The target was a 2OG-Fe(II) oxygenase from Gammaproteobacteria.

Target sequence: MQFVGDYQVDPTLCDDLIALHKACAKQGLVVRGRLGTDQGMVVDKKKKDSYDLGLITVPDALAEQHRLPEFYGALKDCIDQYAEKFPIIKQLGAYHIGESPIIQRYKRGGGYRWPHCERTGLDSTTRMLVWMMYLNDVSDGGGTHFVYQRHTFEARKGRLLVWPSDFTHTHHGVVSKTQEKFIITGWLNFAD

Starting minibinder sequence: SSARLVERDHLRLPNNRTMYFLKLRPDDEPPGDDSNTEIYVAPDHPRGYGPARNARKDGDVLTFETDAGRFAVDLAADSVEFRRA

Structure prediction before any mutation:
Amino acid sequence: MQFVGDYQVDPTLCDDLIALHKACAKQGLVVRGRLGTDQGMVVDKKKKDSYDLGLITVPDALAEQHRLPEFYGALKDCIDQYAEKFPIIKQLGAYHIGESPIIQRYKRGGGYRWPHCERTGLDSTTRMLVWMMYLNDVSDGGGTHFVYQRHTFEARKGRLLVWPSDFTHTHHGVVSKTQEKFIITGWLNFAD
Amino acid sequence: SSARLVERDHLRLPNNRTMYFLKLRPDDEPPGDDSNTEIYVAPDHPRGYGPARNARKDGDVLTFETDAGRFAVDLAADSVEFRRA
Repeated sequence: MQFVGDYQVDPTLCDDLIALHKACAKQGLVVRGRLGTDQGMVVDKKKKDSYDLGLITVPDALAEQHRLPEFYGALKDCIDQYAEKFPIIKQLGAYHIGESPIIQRYKRGGGYRWPHCERTGLDSTTRMLVWMMYLNDVSDGGGTHFVYQRHTFEARKGRLLVWPSDFTHTHHGVVSKTQEKFIITGWLNFAD
Repeated sequence: SSARLVERDHLRLPNNRTMYFLKLRPDDEPPGDDSNTEIYVAPDHPRGYGPARNARKDGDVLTFETDAGRFAVDLAADSVEFRRA
């Protein structure tokens, strides 16, 4: 897969991040996943059926307890590897994590089954790259299908994928009828 | 004791946080080793990240601890003070 980076992160971080999602759910910080429409951000369970924890809402003590900072270190290492593979990235404008990452849970039968990309208009023009890590193994479905690459990545615990945010990497989740799925996902944004 | 800053990088996060990645070498260590320690520092977080502990940022100065000792890194001057444990 030419422009999709595929990296393995220490899977023990995945257990901590799932526990973070659960702890924050008990504190009322987990909300139904939303998607953009002409009328703004809405819940549409037929297209996206997730329970979302935005990381900017997480108290510092809980983030530290569940090793979120260590995840950012691992993410940085994966991004650096991606930039070594595609050196032109180092010549682009400065980039950062400009939008809150999200830990998403999909119940059995849930998914983001609607094909989509991440850079969709003026409100998302700064999105350079997408990154996502599977937090648990899902052996019955659960992967991510890339439409124009004609490829499905399996949901393997600690697998972190990096890809371009535009329409060339249109993708959707593969539903699991039998297993729940947790992921952590976000973007790299141009800083200016 | 003293040390030098071999490389630095950073990653800005939401909520005006910055995670610093510093490659530091105490002056009494041999050069040319691929085992140079990369230190992950997030001074806007009270306990720091990675191998660094108790990270703080005061203006342009980062202070933190590792198993090797205590560091003060001046990001404006690219200077390092190091006191071995």

All structures and binding changes were computed by a predictive model, not measured.

The first candidate, with phenylalanine in place of Tyr49, was predicted to leave the binder about as able to bind. Both rings rested on the target's Pro69, and phenylalanine also reached its Ala63, suggesting that the hydroxyl mattered little here. The starting design remained the template, the best design so far and the basis for the next edit.

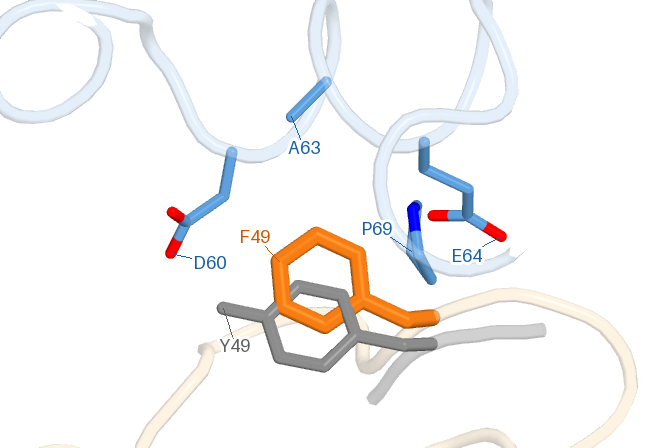
Phenylalanine (new, orange) in place of Tyr49 (old, gray, overlaid on the new pose), with target Asp60, Ala63, Glu64 and Pro69 in blue. Throughout, dashed lines are the polar contacts of just the one model drawn; a bond that most other predictions lack is treated as absent in the text.

With glutamine in place of both Leu11 and Tyr40, predicted binding deteriorated. Leu11 had lain against the target's Lys76 and Ile97, whereas Tyr40 had no consistent partner. The candidate could not be placed reliably on the target. Losing the nonpolar leucine was a plausible cause, but the two edits were not separated.

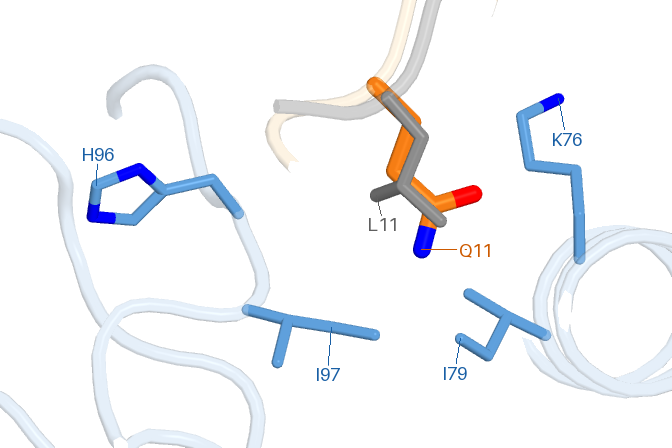
Glutamine in place of Leu11, overlaid on the earlier pose, with target Lys76, Ile79, His96 and Ile97.

Tyrosine in place of Glu38 was modelled next and appeared to enhance binding. Neither residue, on the binder's third strand, made a steady contact with the target in this comparison, so the contacts left the gain unexplained. This candidate became the template.

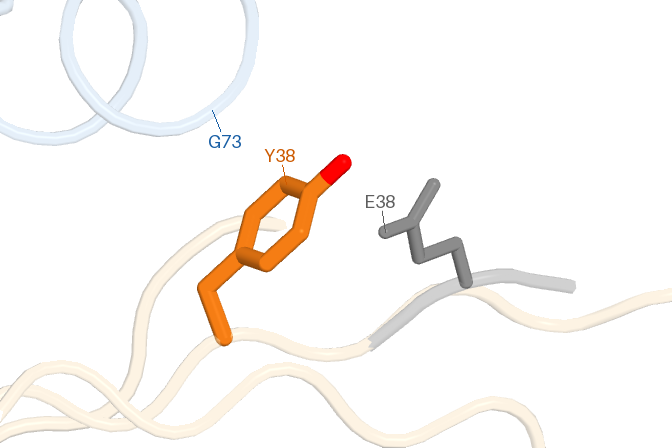
Tyrosine in place of Glu38, with the old binder overlaid on the new pose and target Gly73 shown.

Valine in place of Leu13 seemed, in the prediction, to hurt binding severely. From the first strand, leucine had nestled against the target's Tyr72 and Ile97; with valine, no dependable arrangement emerged. Valine is also hydrophobic but is shorter and branches closer to the backbone, so reach and shape probably mattered.

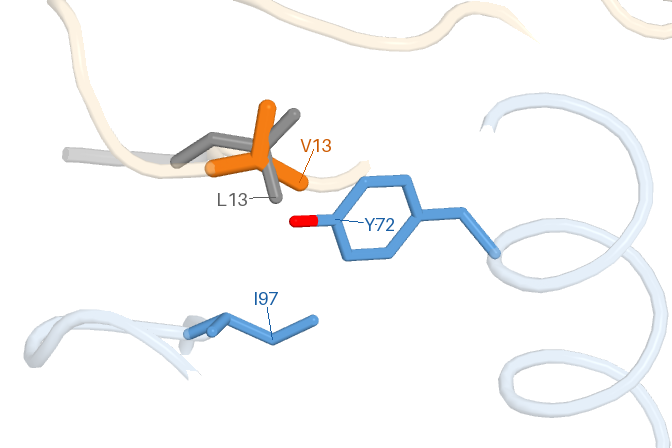
Valine in place of Leu13, with target Tyr72 and Ile97.

Relative to the template, glutamate in place of Tyr40 with phenylalanine in place of Tyr49 made a poorer predicted binder. Tyr40 had only grazed the target's Asp60, and glutamate set a second negative charge beside it. Phenylalanine gave up the hydrogen bond that Tyr49 now made to the target's Glu64. A new salt bridge from binder Arg47 to target Asp60 evidently did not compensate. Since phenylalanine alone had been neutral on the earlier template, repulsion was the likelier cause.

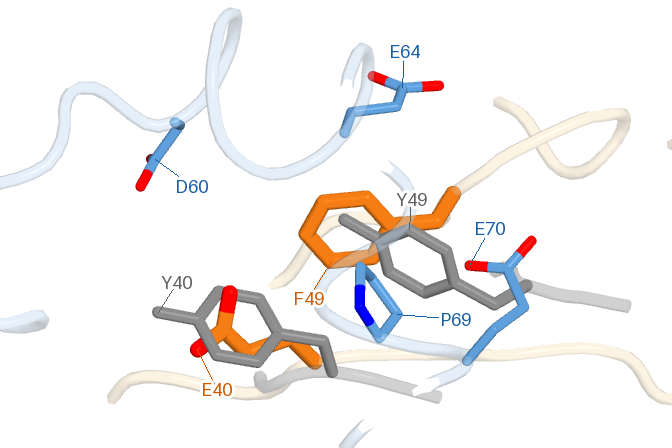
Glutamate in place of Tyr40 and phenylalanine in place of Tyr49, with target Asp60, Glu64, Pro69 and Glu70.

The candidate with glutamine in place of Phe21 was expected to be far less able to bind. The ring, on the second strand, had covered the target's helical Gly73 and Lys76, and without it the binder's position became uncertain. Glycine leaves an open patch on a helix, which a flat ring probably filled better than a flexible amide could.

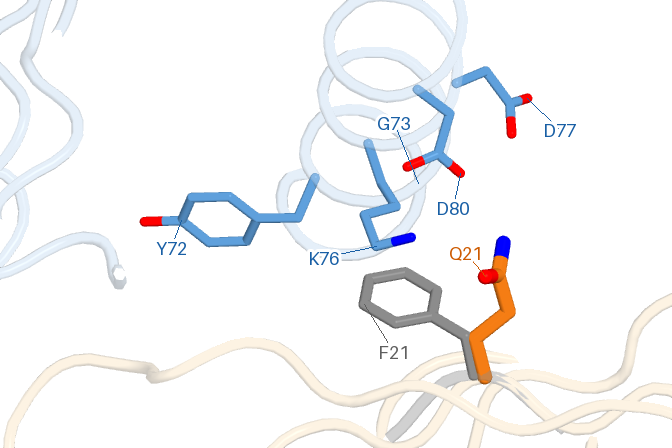
Glutamine in place of Phe21, overlaid on the earlier pose, with target Tyr72, Gly73, Lys76, Asp77 and Asp80.

With valine in place of both Pro46 and Arg47, computed binding improved. Position 46 had no stable target contact before or after. Position 47 exchanged a salt bridge with the target's Glu64 for packing against its Asp60, while binder Tyr40 gained contact with target Pro69. Exposed salt bridges often contribute little, which may have made the exchange affordable, though neither edit could be credited alone. Both entered the template.

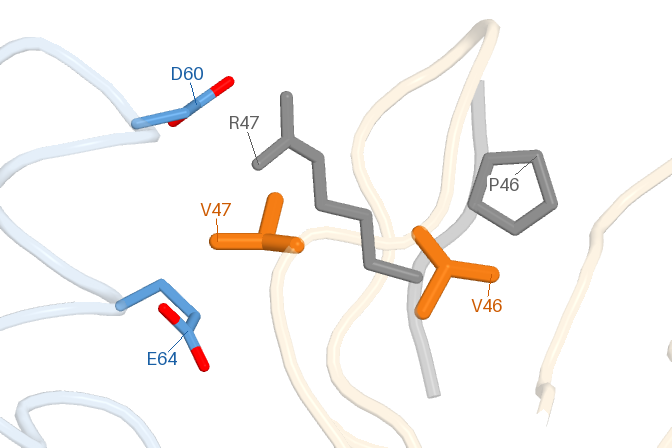
Valine in place of both Pro46 and Arg47, with target Asp60 and Glu64.

When aspartate in place of Asn15 was modelled, it appeared to impair binding, though with some doubt. This loop residue still touched the target's Ile56 but lost its hydrogen bond to that residue's backbone. Asparagine's side chain can donate such a bond and charged aspartate's cannot, a possible reason for the difference.

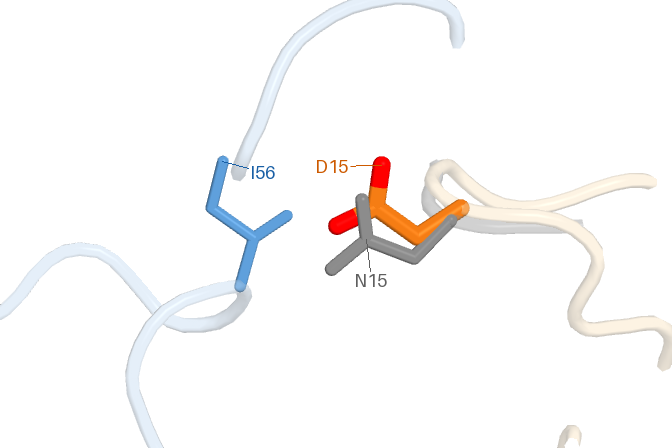
Aspartate in place of Asn15, with target Ile56.

Arginine in place of His45 seemed to hurt predicted binding. Histidine, on the fourth strand, had hydrogen-bonded to the target's Asp60. Arginine instead lay along that residue and formed a salt bridge with target Glu64, while binder Met19 lost contact with target Tyr72. A complementary charge apparently did not make up for the compact hydrogen-bonding ring.

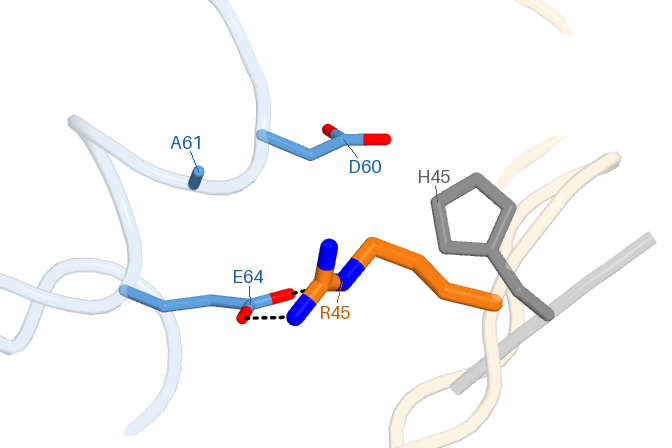
Arginine in place of His45, with target Asp60, Ala61 and Glu64.

Compared with the template, isoleucine in place of Asn15 made a far poorer predicted binder, with no well-defined position on the target. Isoleucine's side chain could not reproduce the hydrogen bond to the backbone of target Ile56, and its branching may also have strained the loop.

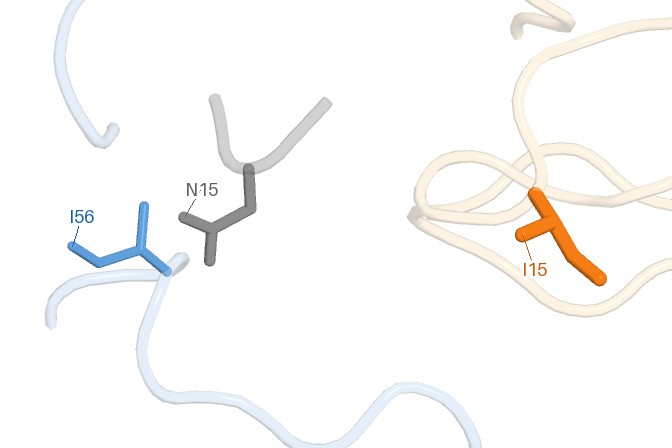
Isoleucine in place of Asn15, overlaid on the earlier pose, with target Ile56.

Tyrosine in place of Phe21 was predicted to leave the binder less able to bind. The ring kept its contact with the target's Lys76 and gained a hydrogen bond to the backbone of target Tyr72, but no longer sat on the adjacent Gly73. Accommodating the hydroxyl probably cost the close fit against the helix.

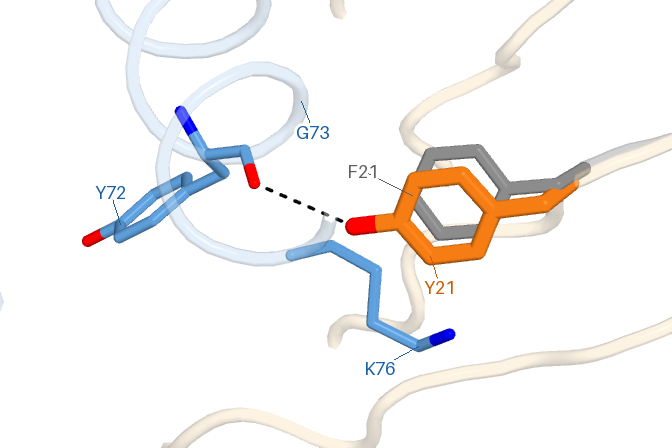
Tyrosine in place of Phe21, with target Tyr72, Gly73 and Lys76.

With serine in place of Pro14, modelled binding deteriorated. Proline had touched the target's Ile56, Ile97 and Glu99. Serine lay against the target loop and made hydrogen bonds with the backbone at Ile97 and Ser100, but lost Ile56. The added polar contacts seemed worth less than proline's rigid, nonpolar ring.

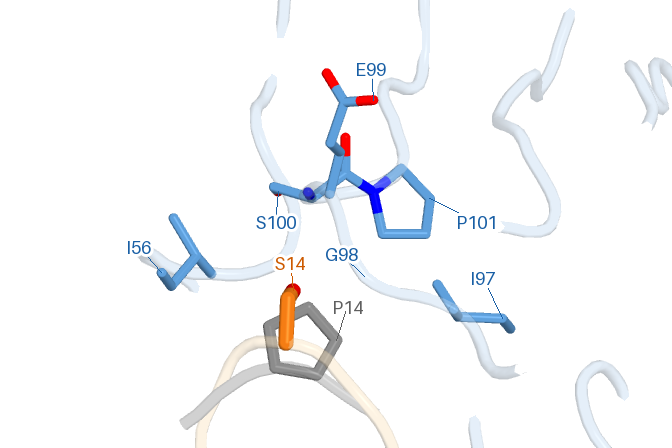
Serine in place of Pro14, with target Ile56 and Ile97 through Pro101.

Glutamine in place of Leu11 and leucine in place of Phe21 were modelled together and appeared to impair binding greatly. The original residues had covered the target's Ile97, Gly73 and Lys76, and the candidate gave no trustworthy complex. Packing may have weakened on both strands at once, though each edit's share was unknown.

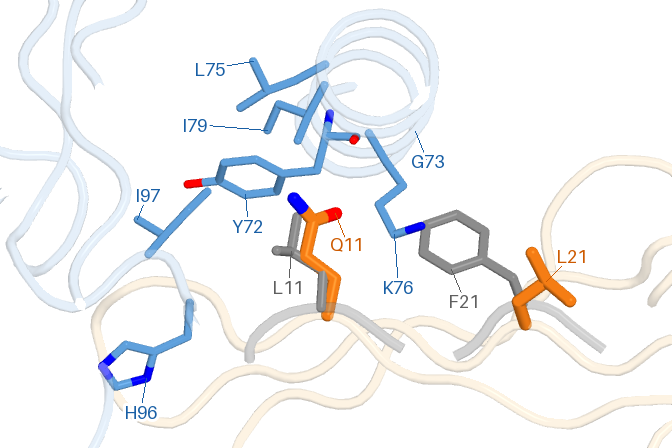
Glutamine in place of Leu11 and leucine in place of Phe21, overlaid on the earlier pose, with target residues including Gly73, Lys76 and Ile97.

Asparagine in place of Pro14 seemed to hurt computed binding. It touched the target's Glu99 and Ser100 and formed a backbone hydrogen bond with its Ile97. Like serine, it lost target Ile56, strengthening the inference that proline's nonpolar contact or rigidity mattered.

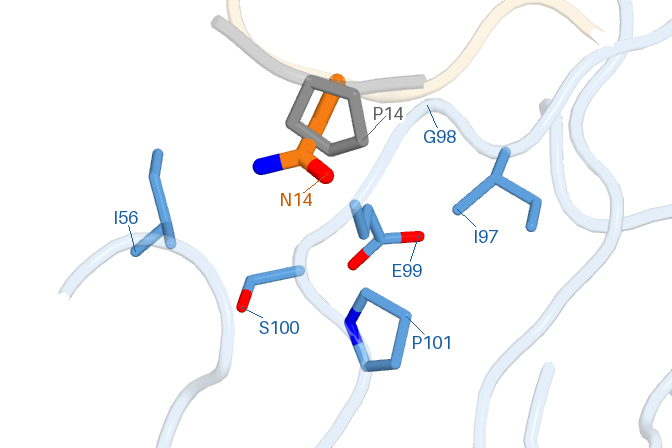
Asparagine in place of Pro14, with target Ile56 and Ile97 through Pro101.

Relative to the template, serine in place of Arg17 with glutamine in place of Phe21 made a much poorer predicted binder. The edits removed both the charge that had paired with target Asp60 and the ring over target Gly73 and Lys76, and the binding arrangement was left unresolved. The glutamine edit had been very damaging alone, so little could be inferred about serine.

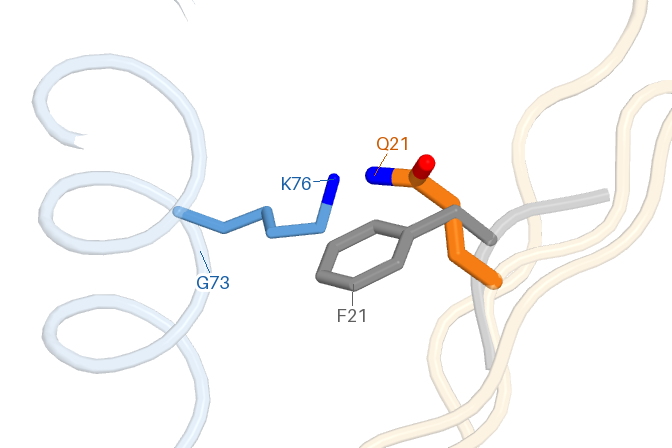
Glutamine in place of Phe21, overlaid on the earlier pose, with target Gly73 and Lys76.

The candidate with lysine in place of Tyr40 was expected to be better able to bind. Tyrosine had leaned on the target's Pro69 and Tyr72; lysine instead formed a salt bridge with its Asp60, which lost its pairing with binder Arg17. The binder's Asp9, Leu11 and Pro14 also gained packing contacts. Together with the earlier glutamate candidate, this suggested that positive charge suited position 40. Lysine was carried into the template.

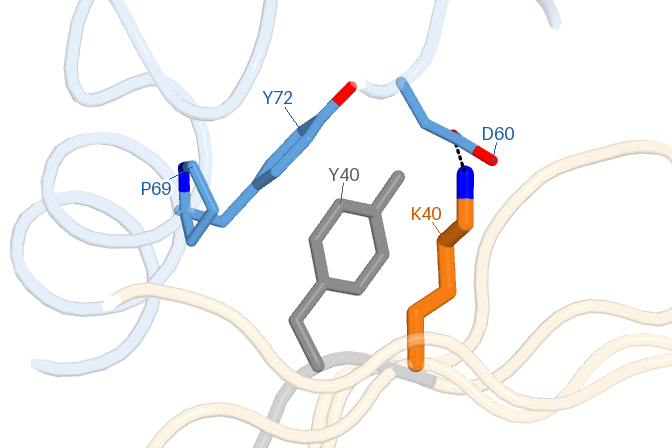
Lysine in place of Tyr40, with target Asp60, Pro69 and Tyr72.

With leucine in place of Met19, predicted binding remained comparable. Leucine kept the contact with the target's Pro69 and added one with its Tyr72. Either medium-sized hydrophobic side chain seemed adequate, and the template retained methionine.

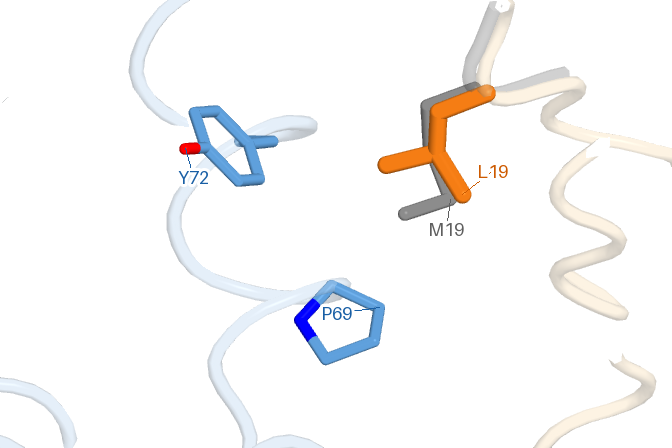
Leucine in place of Met19, with target Pro69 and Tyr72.

Arginine in place of Asn15, when modelled, appeared to impair binding sharply, and the binder could not be positioned with confidence. Asparagine only brushed the target's Ile56 in this template, so direct contacts hardly explained the loss. The long, charged side chain may have crowded the site or altered the loop.

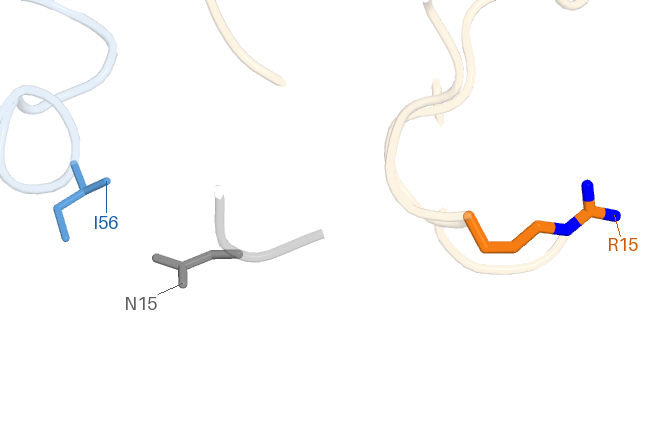
Arginine in place of Asn15, overlaid on the earlier pose, with target Ile56.

The best design overall carried tyrosine in place of Glu38, lysine in place of Tyr40, and valine in place of both Pro46 and Arg47. It was predicted to bind far better than the starting design, through a confidently modelled interface in which binder Tyr38 now rested on the target's Pro69 and Glu70.

Final sequence: SSARLVERDHLRLPNNRTMYFLKLRPDDEPPGDDSNTYIKVAPDHVVGYGPARNARKDGDVLTFETDAGRFAVDLAADSVEFRRA

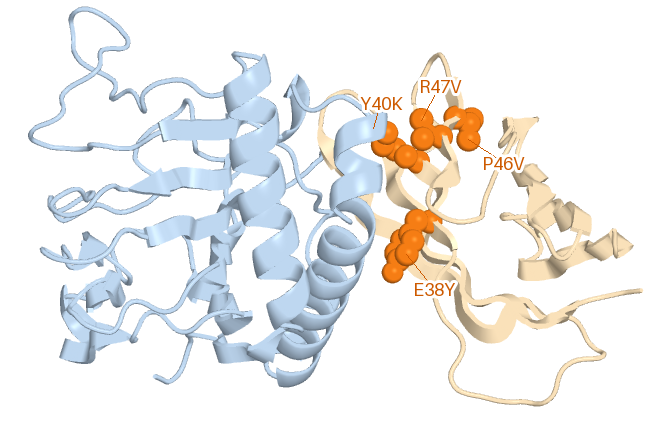
The final complex, with the target in pale blue, the binder in pale orange and side chains that differ from the start as orange spheres.

The predictions favored a closely fitted nonpolar center: binder Leu11 and Leu13 against the target's Tyr72 and Ile97, binder Pro14 against its Ile56 and the loop around Ile97, and binder Phe21 over its Gly73 and Lys76. Methionine or leucine served at binder position 19. A backbone hydrogen bond from binder Arg12 to target Ile97 and a salt bridge from binder Asp9 to target Lys76 persisted, although neither was tested by an edit.

Around the target's acidic Asp60 and Glu64, the predictions favored a binder with lysine at 40, histidine at 45 and the valine pair at 46 and 47. They also favored tyrosine at 38 and asparagine at 15, while an aromatic ring at 49 stayed against target Pro69. They disfavored shortening the binder's Leu13, putting polar groups at 14 or 21, replacing its Asn15 and, probably, setting an acid beside target Asp60. Extra hydrogen bonds did not rescue candidates that gave up close packing at the center.